# Changing a minibinder against a Halorussus DUF7344 protein

The target was a DUF7344 domain-containing protein from Halorussus.

Target sequence: MQNTTHSHTPTEQSLDTIFELVRNPRRRYAISVLSDRESPLSVSELAAAVARRTEDPDLDRPPATPDEVAGSLHHVHLPKMADANVVAYDAETGEVSLARADAVAPFVEAADDFQ

Starting binder: SSEEEEEEEEEVELAVETLRNQFKKLKAKAKSPEEEEIVTSGFNVFERSVDEYKEDKRKGVKGDDALTKDEFIRESMPDLYIAFKQVELLNAKQ

This is the structural model for those sequences.
Amino acid sequence: MQNTTHSHTPTEQSLDTIFELVRNPRRRYAISVLSDRESPLSVSELAAAVARRTEDPDLDRPPATPDEVAGSLHHVHLPKMADANVVAYDAETGEVSLARADAVAPFVEAADDFQ
Amino acid sequence: SSEEEEEEEEEVELAVETLRNQFKKLKAKAKSPEEEEIVTSGFNVFERSVDEYKEDKRKGVKGDDALTKDEFIRESMPDLYIAFKQVELLNAKQ
Repeated sequence: MQNTTHSHTPTEQSLDTIFELVRNPRRRYAISVLSDRESPLSVSELAAAVARRTEDPDLDRPPATPDEVAGSLHHVHLPKMADANVVAYDAETGEVSLARADAVAPFVEAADDFQ
Repeated sequence: SSEEEEEEEEEVELAVETLRNQFKKLKAKAKSPEEEEIVTSGFNVFERSVDEYKEDKRKGVKGDDALTKDEFIRESMPDLYIAFKQVELLNAKQ
């Protein structure tokens, strides 16, 4: 019998946590980049890819530089995603890889379809 | 300018009320506890983000750590849209 719900999601990946993680475009793009490339990536490589995807002239401010994105990934986003076991982040080496992304993936796809 | 700040606050409040009404409509369409749980979680995250945005503005948080009005509104749309699509997918399986 196949379970077609998210009822077996680990506690660190509750629905509230999943919504919180995927609402932010930098986190969605980070998950997408990590899904598309061989892991691990450095924070610098990930930040450069994310910065390119979050450029939006309609937001009335300069686009974030890769260094600014790397800072927010290191201080805010990667810790959040690691606490939820979506990524594995080694802050000492600066290496990032996907961990358990299966429950999050449909939500990322839904958010990406909005655009 | 004080007028620009008032207009910004009004725009945010209108967007928030619009999204609240859409979540209410979506919750009314939920046919199962699973669908209701998804809508409730999306709504709770959205409401928490409203509180955080308003608190950040009250405190004068600046820079890359603070959302602009347009960024806040844009980031709030996924909460609703994700909930809608997940309910839609669950309904298709029934």

All structures and binding outcomes here were computed, not measured.

## 1. Binder position 64

With D to L at position 64, the mutant was predicted to bind better than the starting design and became the reference. This loop aspartate had only grazed target R61 and E68. Leucine nestled against target R26, A64, E68 and V69, with backbone hydrogen bonds to R26 and R61. It probably helped by replacing a charge near an acidic residue with nonpolar packing.

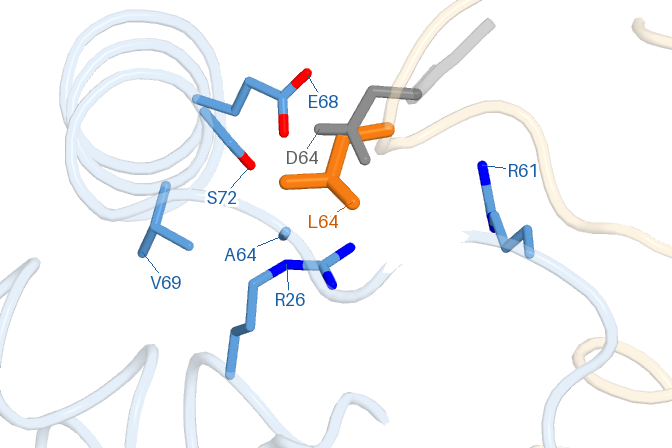
D to L at position 64 near target R26, A64, E68 and V69, with the old side chain gray, the new one orange and the target blue. Dashes in these pictures mark polar contacts in a single prediction; some don't hold up in repeat predictions, and the text doesn't count them.

## 2. Binder positions 41, 49 and 75

Due to S to M at position 41, S to E at 49 and E to Y at 75, the predicted interaction was badly undermined. The binder shifted, and M41 retained target L15 but lost D16 and F19. E49 paired with target R23 but neared the like-charged E20, while Y75 hydrogen-bonded to target R28. No single change could be blamed.

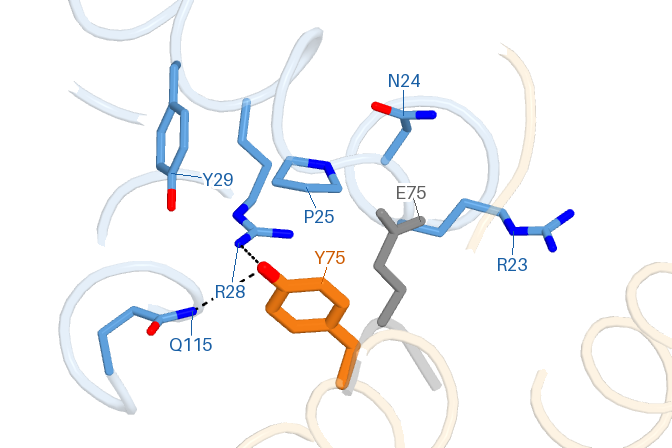
E to Y at position 75 near target R23, P25 and R28.

## 3. Binder positions 65, 75 and 91

In this binder, D to E at position 65, E to Q at 75 and N to L at 91 sharply reduced predicted binding. No reliable placement emerged. Previously, D65 had bonded to target R26, S72 and H77, E75 had touched target P25, and N91 had lacked a lasting partner.

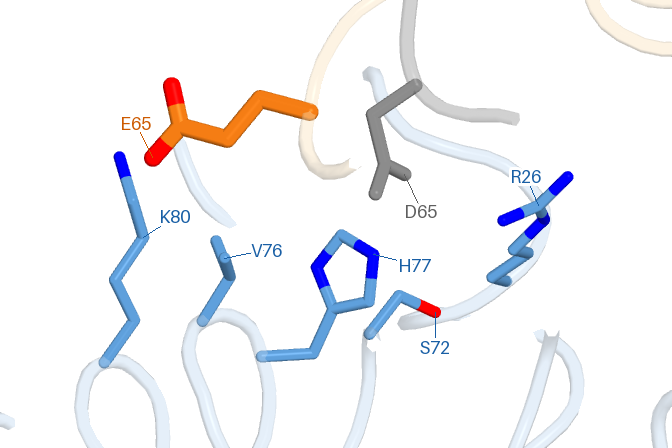
D to E at position 65 near target R26, S72 and H77.

## 4. Binder position 77

With M to R at position 77, the mutant was expected to fall far short of the reference. Arginine still touched target F114, as methionine had, but the binder moved and its second helix lost contacts with target L15 and F19. A charge may have been unwelcome beside the aromatic ring.

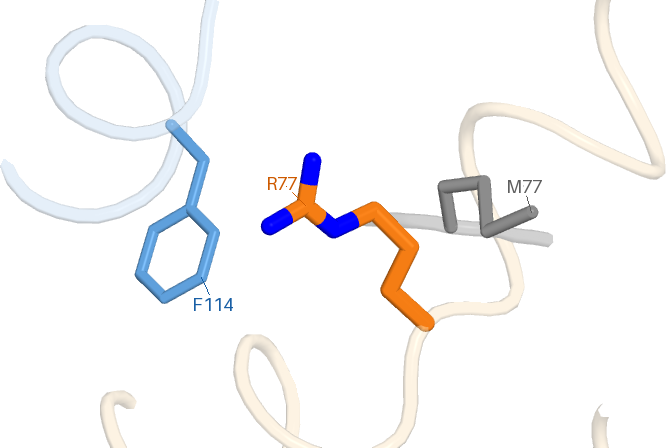
M to R at position 77 beside target F114.

## 5. Binder position 42

Changing G to A at position 42 left predicted binding about as it was, so the reference stood. Alanine rested against target F19, which glycine had hardly reached. The methyl group apparently fitted but added little.

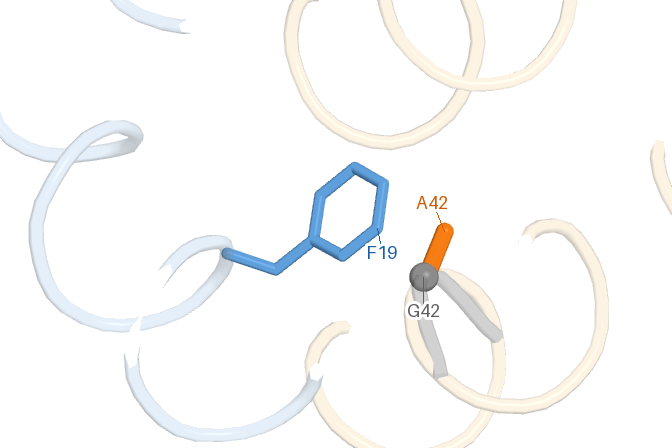
G to A at position 42 beside target F19.

## 6. Binder position 77

For M to Y at position 77, the modelled interface bound about the same, and the reference kept methionine. Tyrosine preserved the contact with target F114, suggesting that either large, uncharged side chain could cover that ring.

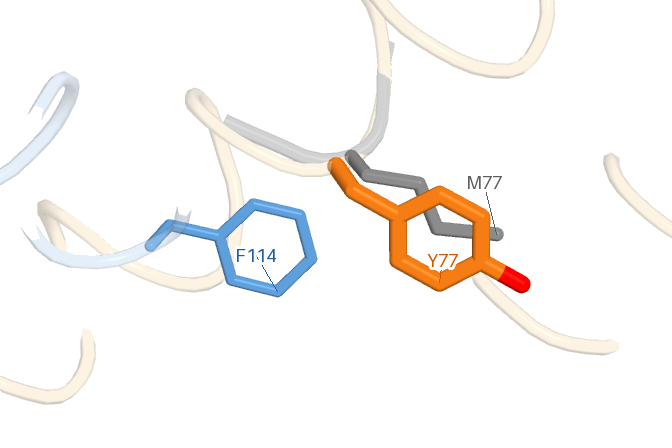
M to Y at position 77 beside target F114.

## 7. Binder positions 45, 68 and 77

Due to V to I at position 45, T to I at 68 and M to V at 77, the computed interaction was severely undermined. V45 had sat against target D16, F19 and E20, T68 had skimmed target R61, and M77 had covered target F114. The mutant found no dependable position, leaving the cause unresolved.

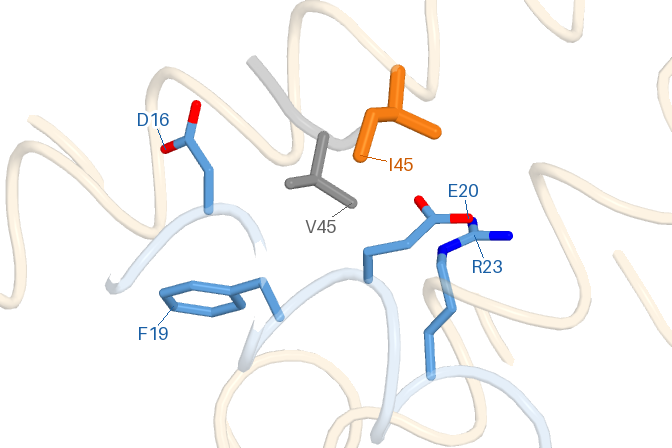
V to I at position 45, overlaid on the reference pose near target D16, F19 and E20.

## 8. Binder positions 65, 79 and 83

Together, D to N at position 65, D to E at 79 and A to L at 83 greatly reduced predicted binding. No convincing complex formed. Asparagine removed the charge that had paired with target R26, while the other changes enlarged side chains touching target R23 and F19. Either lost attraction or crowding could have contributed.

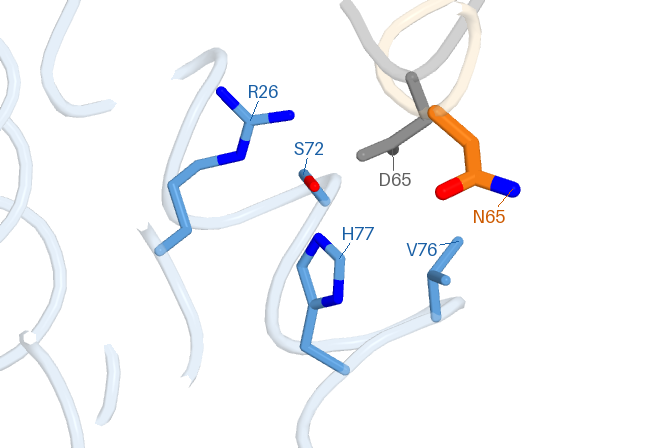
D to N at position 65, overlaid on the reference pose near target R26, S72 and H77.

## 9. Binder positions 48, 63 and 67

Carrying R to Q at position 48, G to A at 63 and L to A at 67, the mutant was predicted to trail the reference badly. R48's salt bridge to target D16 vanished, as did G63's backbone hydrogen bond and L67's faint contact with target R61. Binder L64 also lost packing, suggesting a disturbed loop.

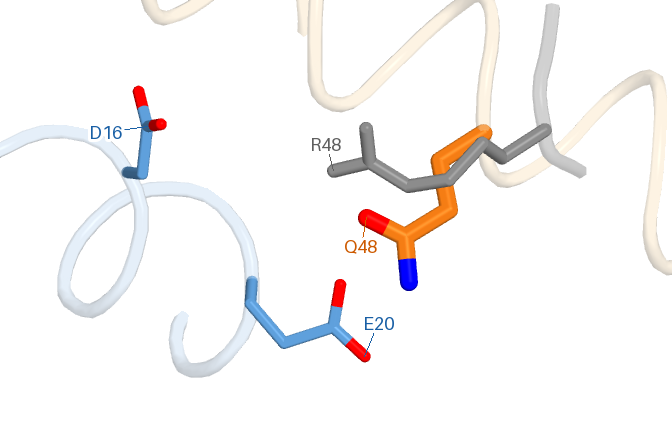
R to Q at position 48 near target D16 and E20.

## 10. Binder position 65

Changing D to S at position 65 weakened predicted binding greatly. Serine kept none of aspartate's bonds to target R26, S72 and H77, and binder G63 and L64 lost contacts too. The carboxylate probably anchored the whole loop, a job the short, neutral serine could not do.

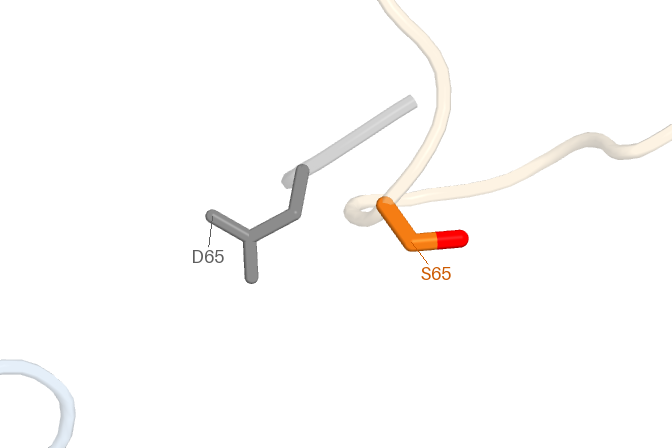
D to S at position 65, with the old binder overlaid on the new pose and no target residue close enough to draw.

## 11. Binder positions 42, 63 and 79

For G to E at position 42, G to I at 63 and D to V at 79, the interface was predicted to bind far worse. The binder could not be placed reliably. The changes put a charge where glycine had faced target F19, stiffened the loop that had bonded to target R61, and removed the acid paired with target R23. Their effects were inseparable.

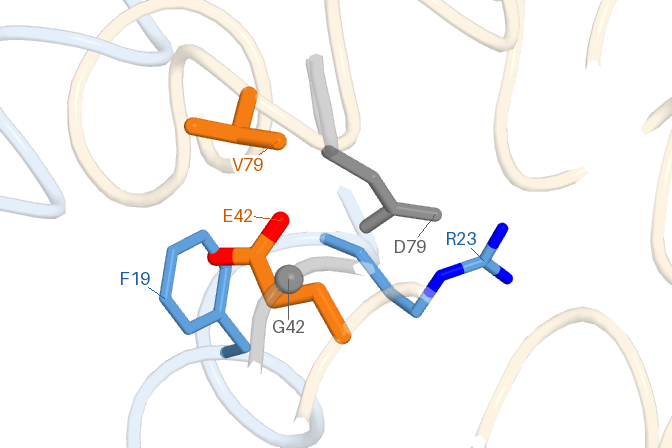
D to V at position 79 and G to E at 42, overlaid on the reference pose near target F19 and R23.

## 12. Binder position 77

Due to M to S at position 77, the predicted interaction was undermined. Serine lost methionine's contact with target F114, and neighboring binder P78 also let go of that ring. Serine was probably too small and polar to cover it.

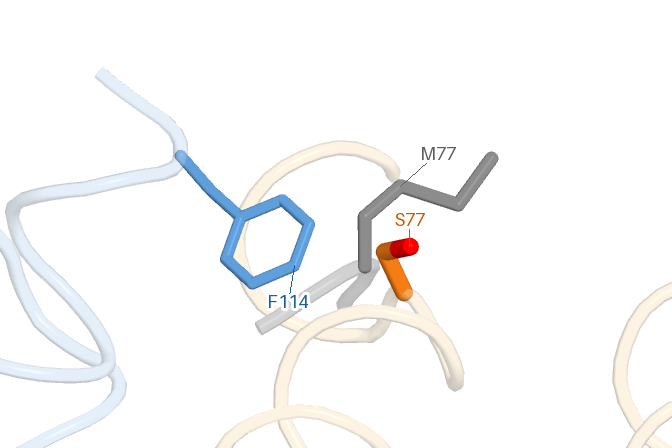
S in place of M at position 77 near target F114.

## 13. Binder positions 41, 42 and 74

In this binder, S to M at position 41, G to Y at 42 and R to H at 74 cut predicted binding steeply. M41 lost target F19, which Y42 now pressed against, and H74 exchanged a salt bridge to target D56 for contact with L59. The binder shifted, perhaps because the added bulk crowded its second helix.

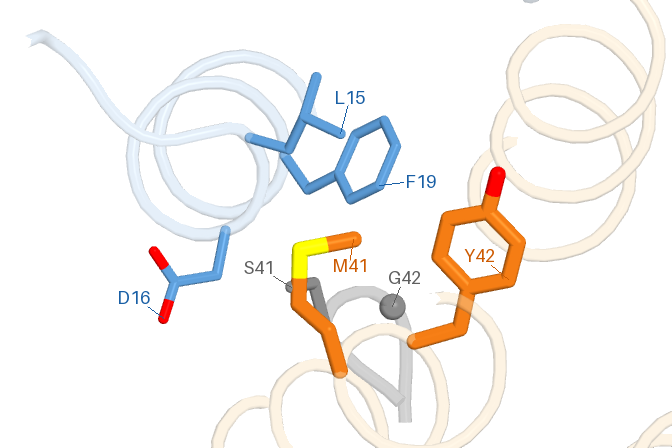
S to M at position 41 and G to Y at 42 near target L15, D16 and F19.

## 14. Binder positions 74, 79 and 86

With R to N at position 74, D to K at 79 and Q to R at 86, the mutant was expected to underperform the reference by far. In the displaced binder, N74 lost target D56, K79 left target R23 for R28 and A111, and R86 moved from target F107 to A110. Charge reversal beside R23 was a plausible but unproven cause.

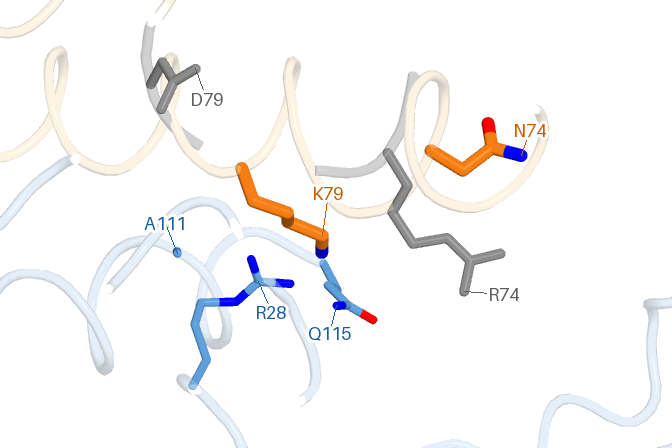
D to K at position 79 and R to N at 74, with the old binder overlaid on the new pose near target R28 and A111.

## 15. Binder position 76

Changing S to E at position 76 weakened predicted binding drastically. Serine had hydrogen-bonded to target R23, but the mutant had no trustworthy pose. Glutamate might have been expected to suit arginine, and the contacts did not explain this result.

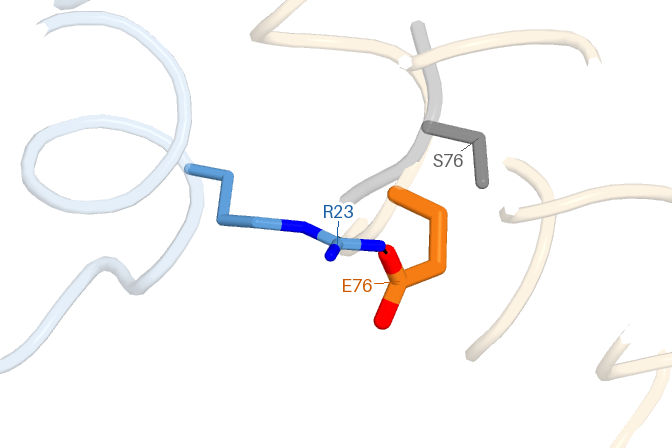
S to E at position 76 near target R23.

## 16. Binder positions 41, 65 and 78

For S to A at position 41, D to E at 65 and P to L at 78, the interface was predicted to bind better, and this mutant became the reference. A41 gave up a hydrogen bond to target D16 but retained L15 and F19. E65 kept aspartate's partners and added a hydrogen bond to target N24. L78 extended proline's contact with target F114 to R23 and A111.

No change earned sole credit. E65 had also appeared in mutant 3, so its companions evidently mattered.

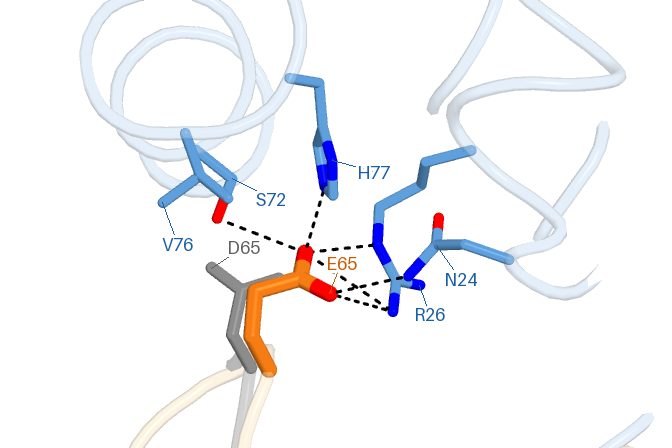
D to E at position 65 near target N24, R26, S72 and H77.

## 17. Binder position 42

Due to G to N at position 42, the predicted interaction was heavily undermined. Asparagine made firmer contact with target F19 than glycine had, but binder I38 lost that ring. Since alanine had been tolerated earlier, asparagine was probably too large or polar.

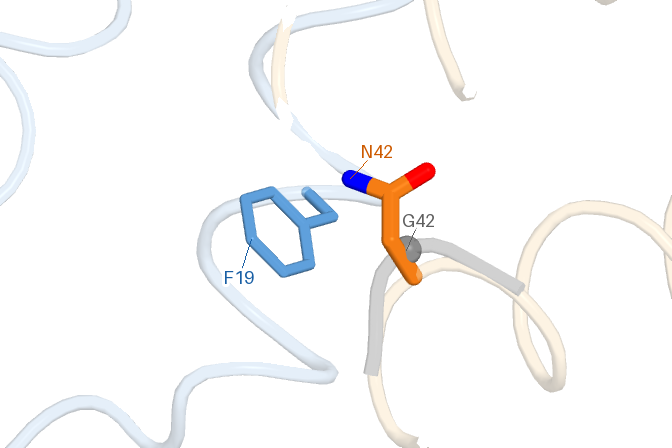
G to N at position 42 beside target F19.

## 18. Binder position 49

In this binder, S to Y at position 49 scarcely altered predicted binding, and the reference stayed. Tyrosine traded serine's hydrogen bond to target R23 for one to E20 and lay against both, apparently an even exchange.

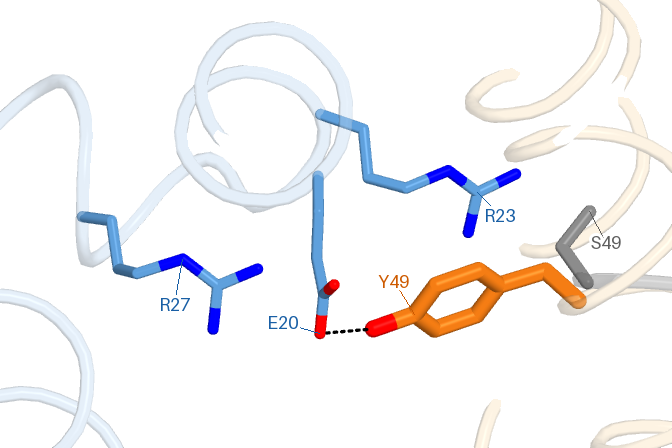
S to Y at position 49 near target E20 and R23.

## 19. Binder positions 75, 79 and 86

With E to R at position 75, D to L at 79 and Q to F at 86, the mutant was expected to track the reference closely and was not kept. Positions 75 and 79 lost their salt bridges to target R23, though binder E52 gained one. R75 paired with target E55 but neared the like-charged R26, and L79 met target F19 and R23. F86 still touched target P106 and F107, without glutamine's hydrogen bond. Gains and losses may have cancelled.

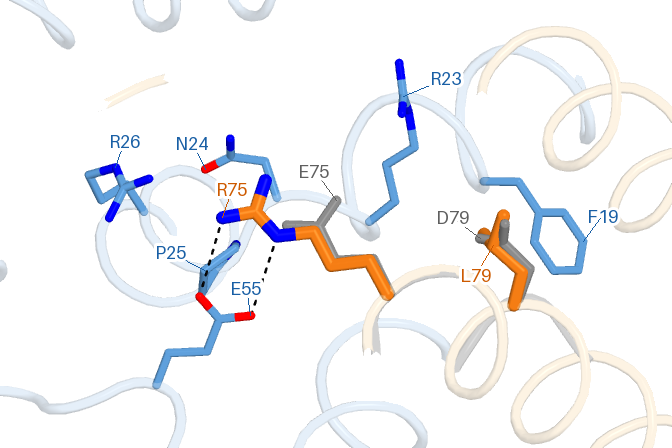
E to R at position 75 and D to L at 79 near target F19, R23, R26 and E55.

## What the predictions favor

Mutant 16 was the best design, with a confidently modelled interface and far better predicted binding than the start. It carried D to L at position 64, S to A at 41, D to E at 65 and P to L at 78.

Final binder: SSEEEEEEEEEVELAVETLRNQFKKLKAKAKSPEEEEIVTAGFNVFERSVDEYKEDKRKGVKGLEALTKDEFIRESMLDLYIAFKQVELLNAKQ

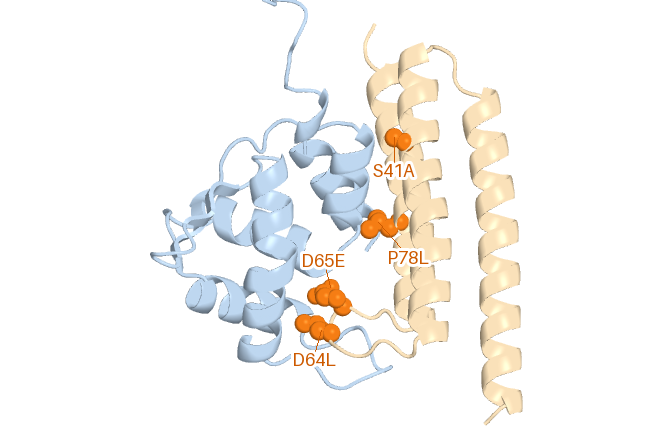
The final complex, with the target pale blue, the binder pale orange and side chains differing from the start as orange spheres.

In the binder's loop, the predictions favored leucine at 64 against target A64 and V69, and an acid at 65 facing target R26, S72 and H77. Binder I38, A41, V45, I82 and A83 gave nonpolar cover to target F19, while position 42 needed to stay small. Target F114 suited a large, uncharged residue at binder position 77, joined by L78 in the best design.

Binder R48 paired with target D16 and E20, and binder E75 and D79 with target R23, although those two acids could be replaced alongside another change. The clearest choices to avoid were asparagine at binder position 42, serine at 65, glutamate at 76, and arginine or serine at 77.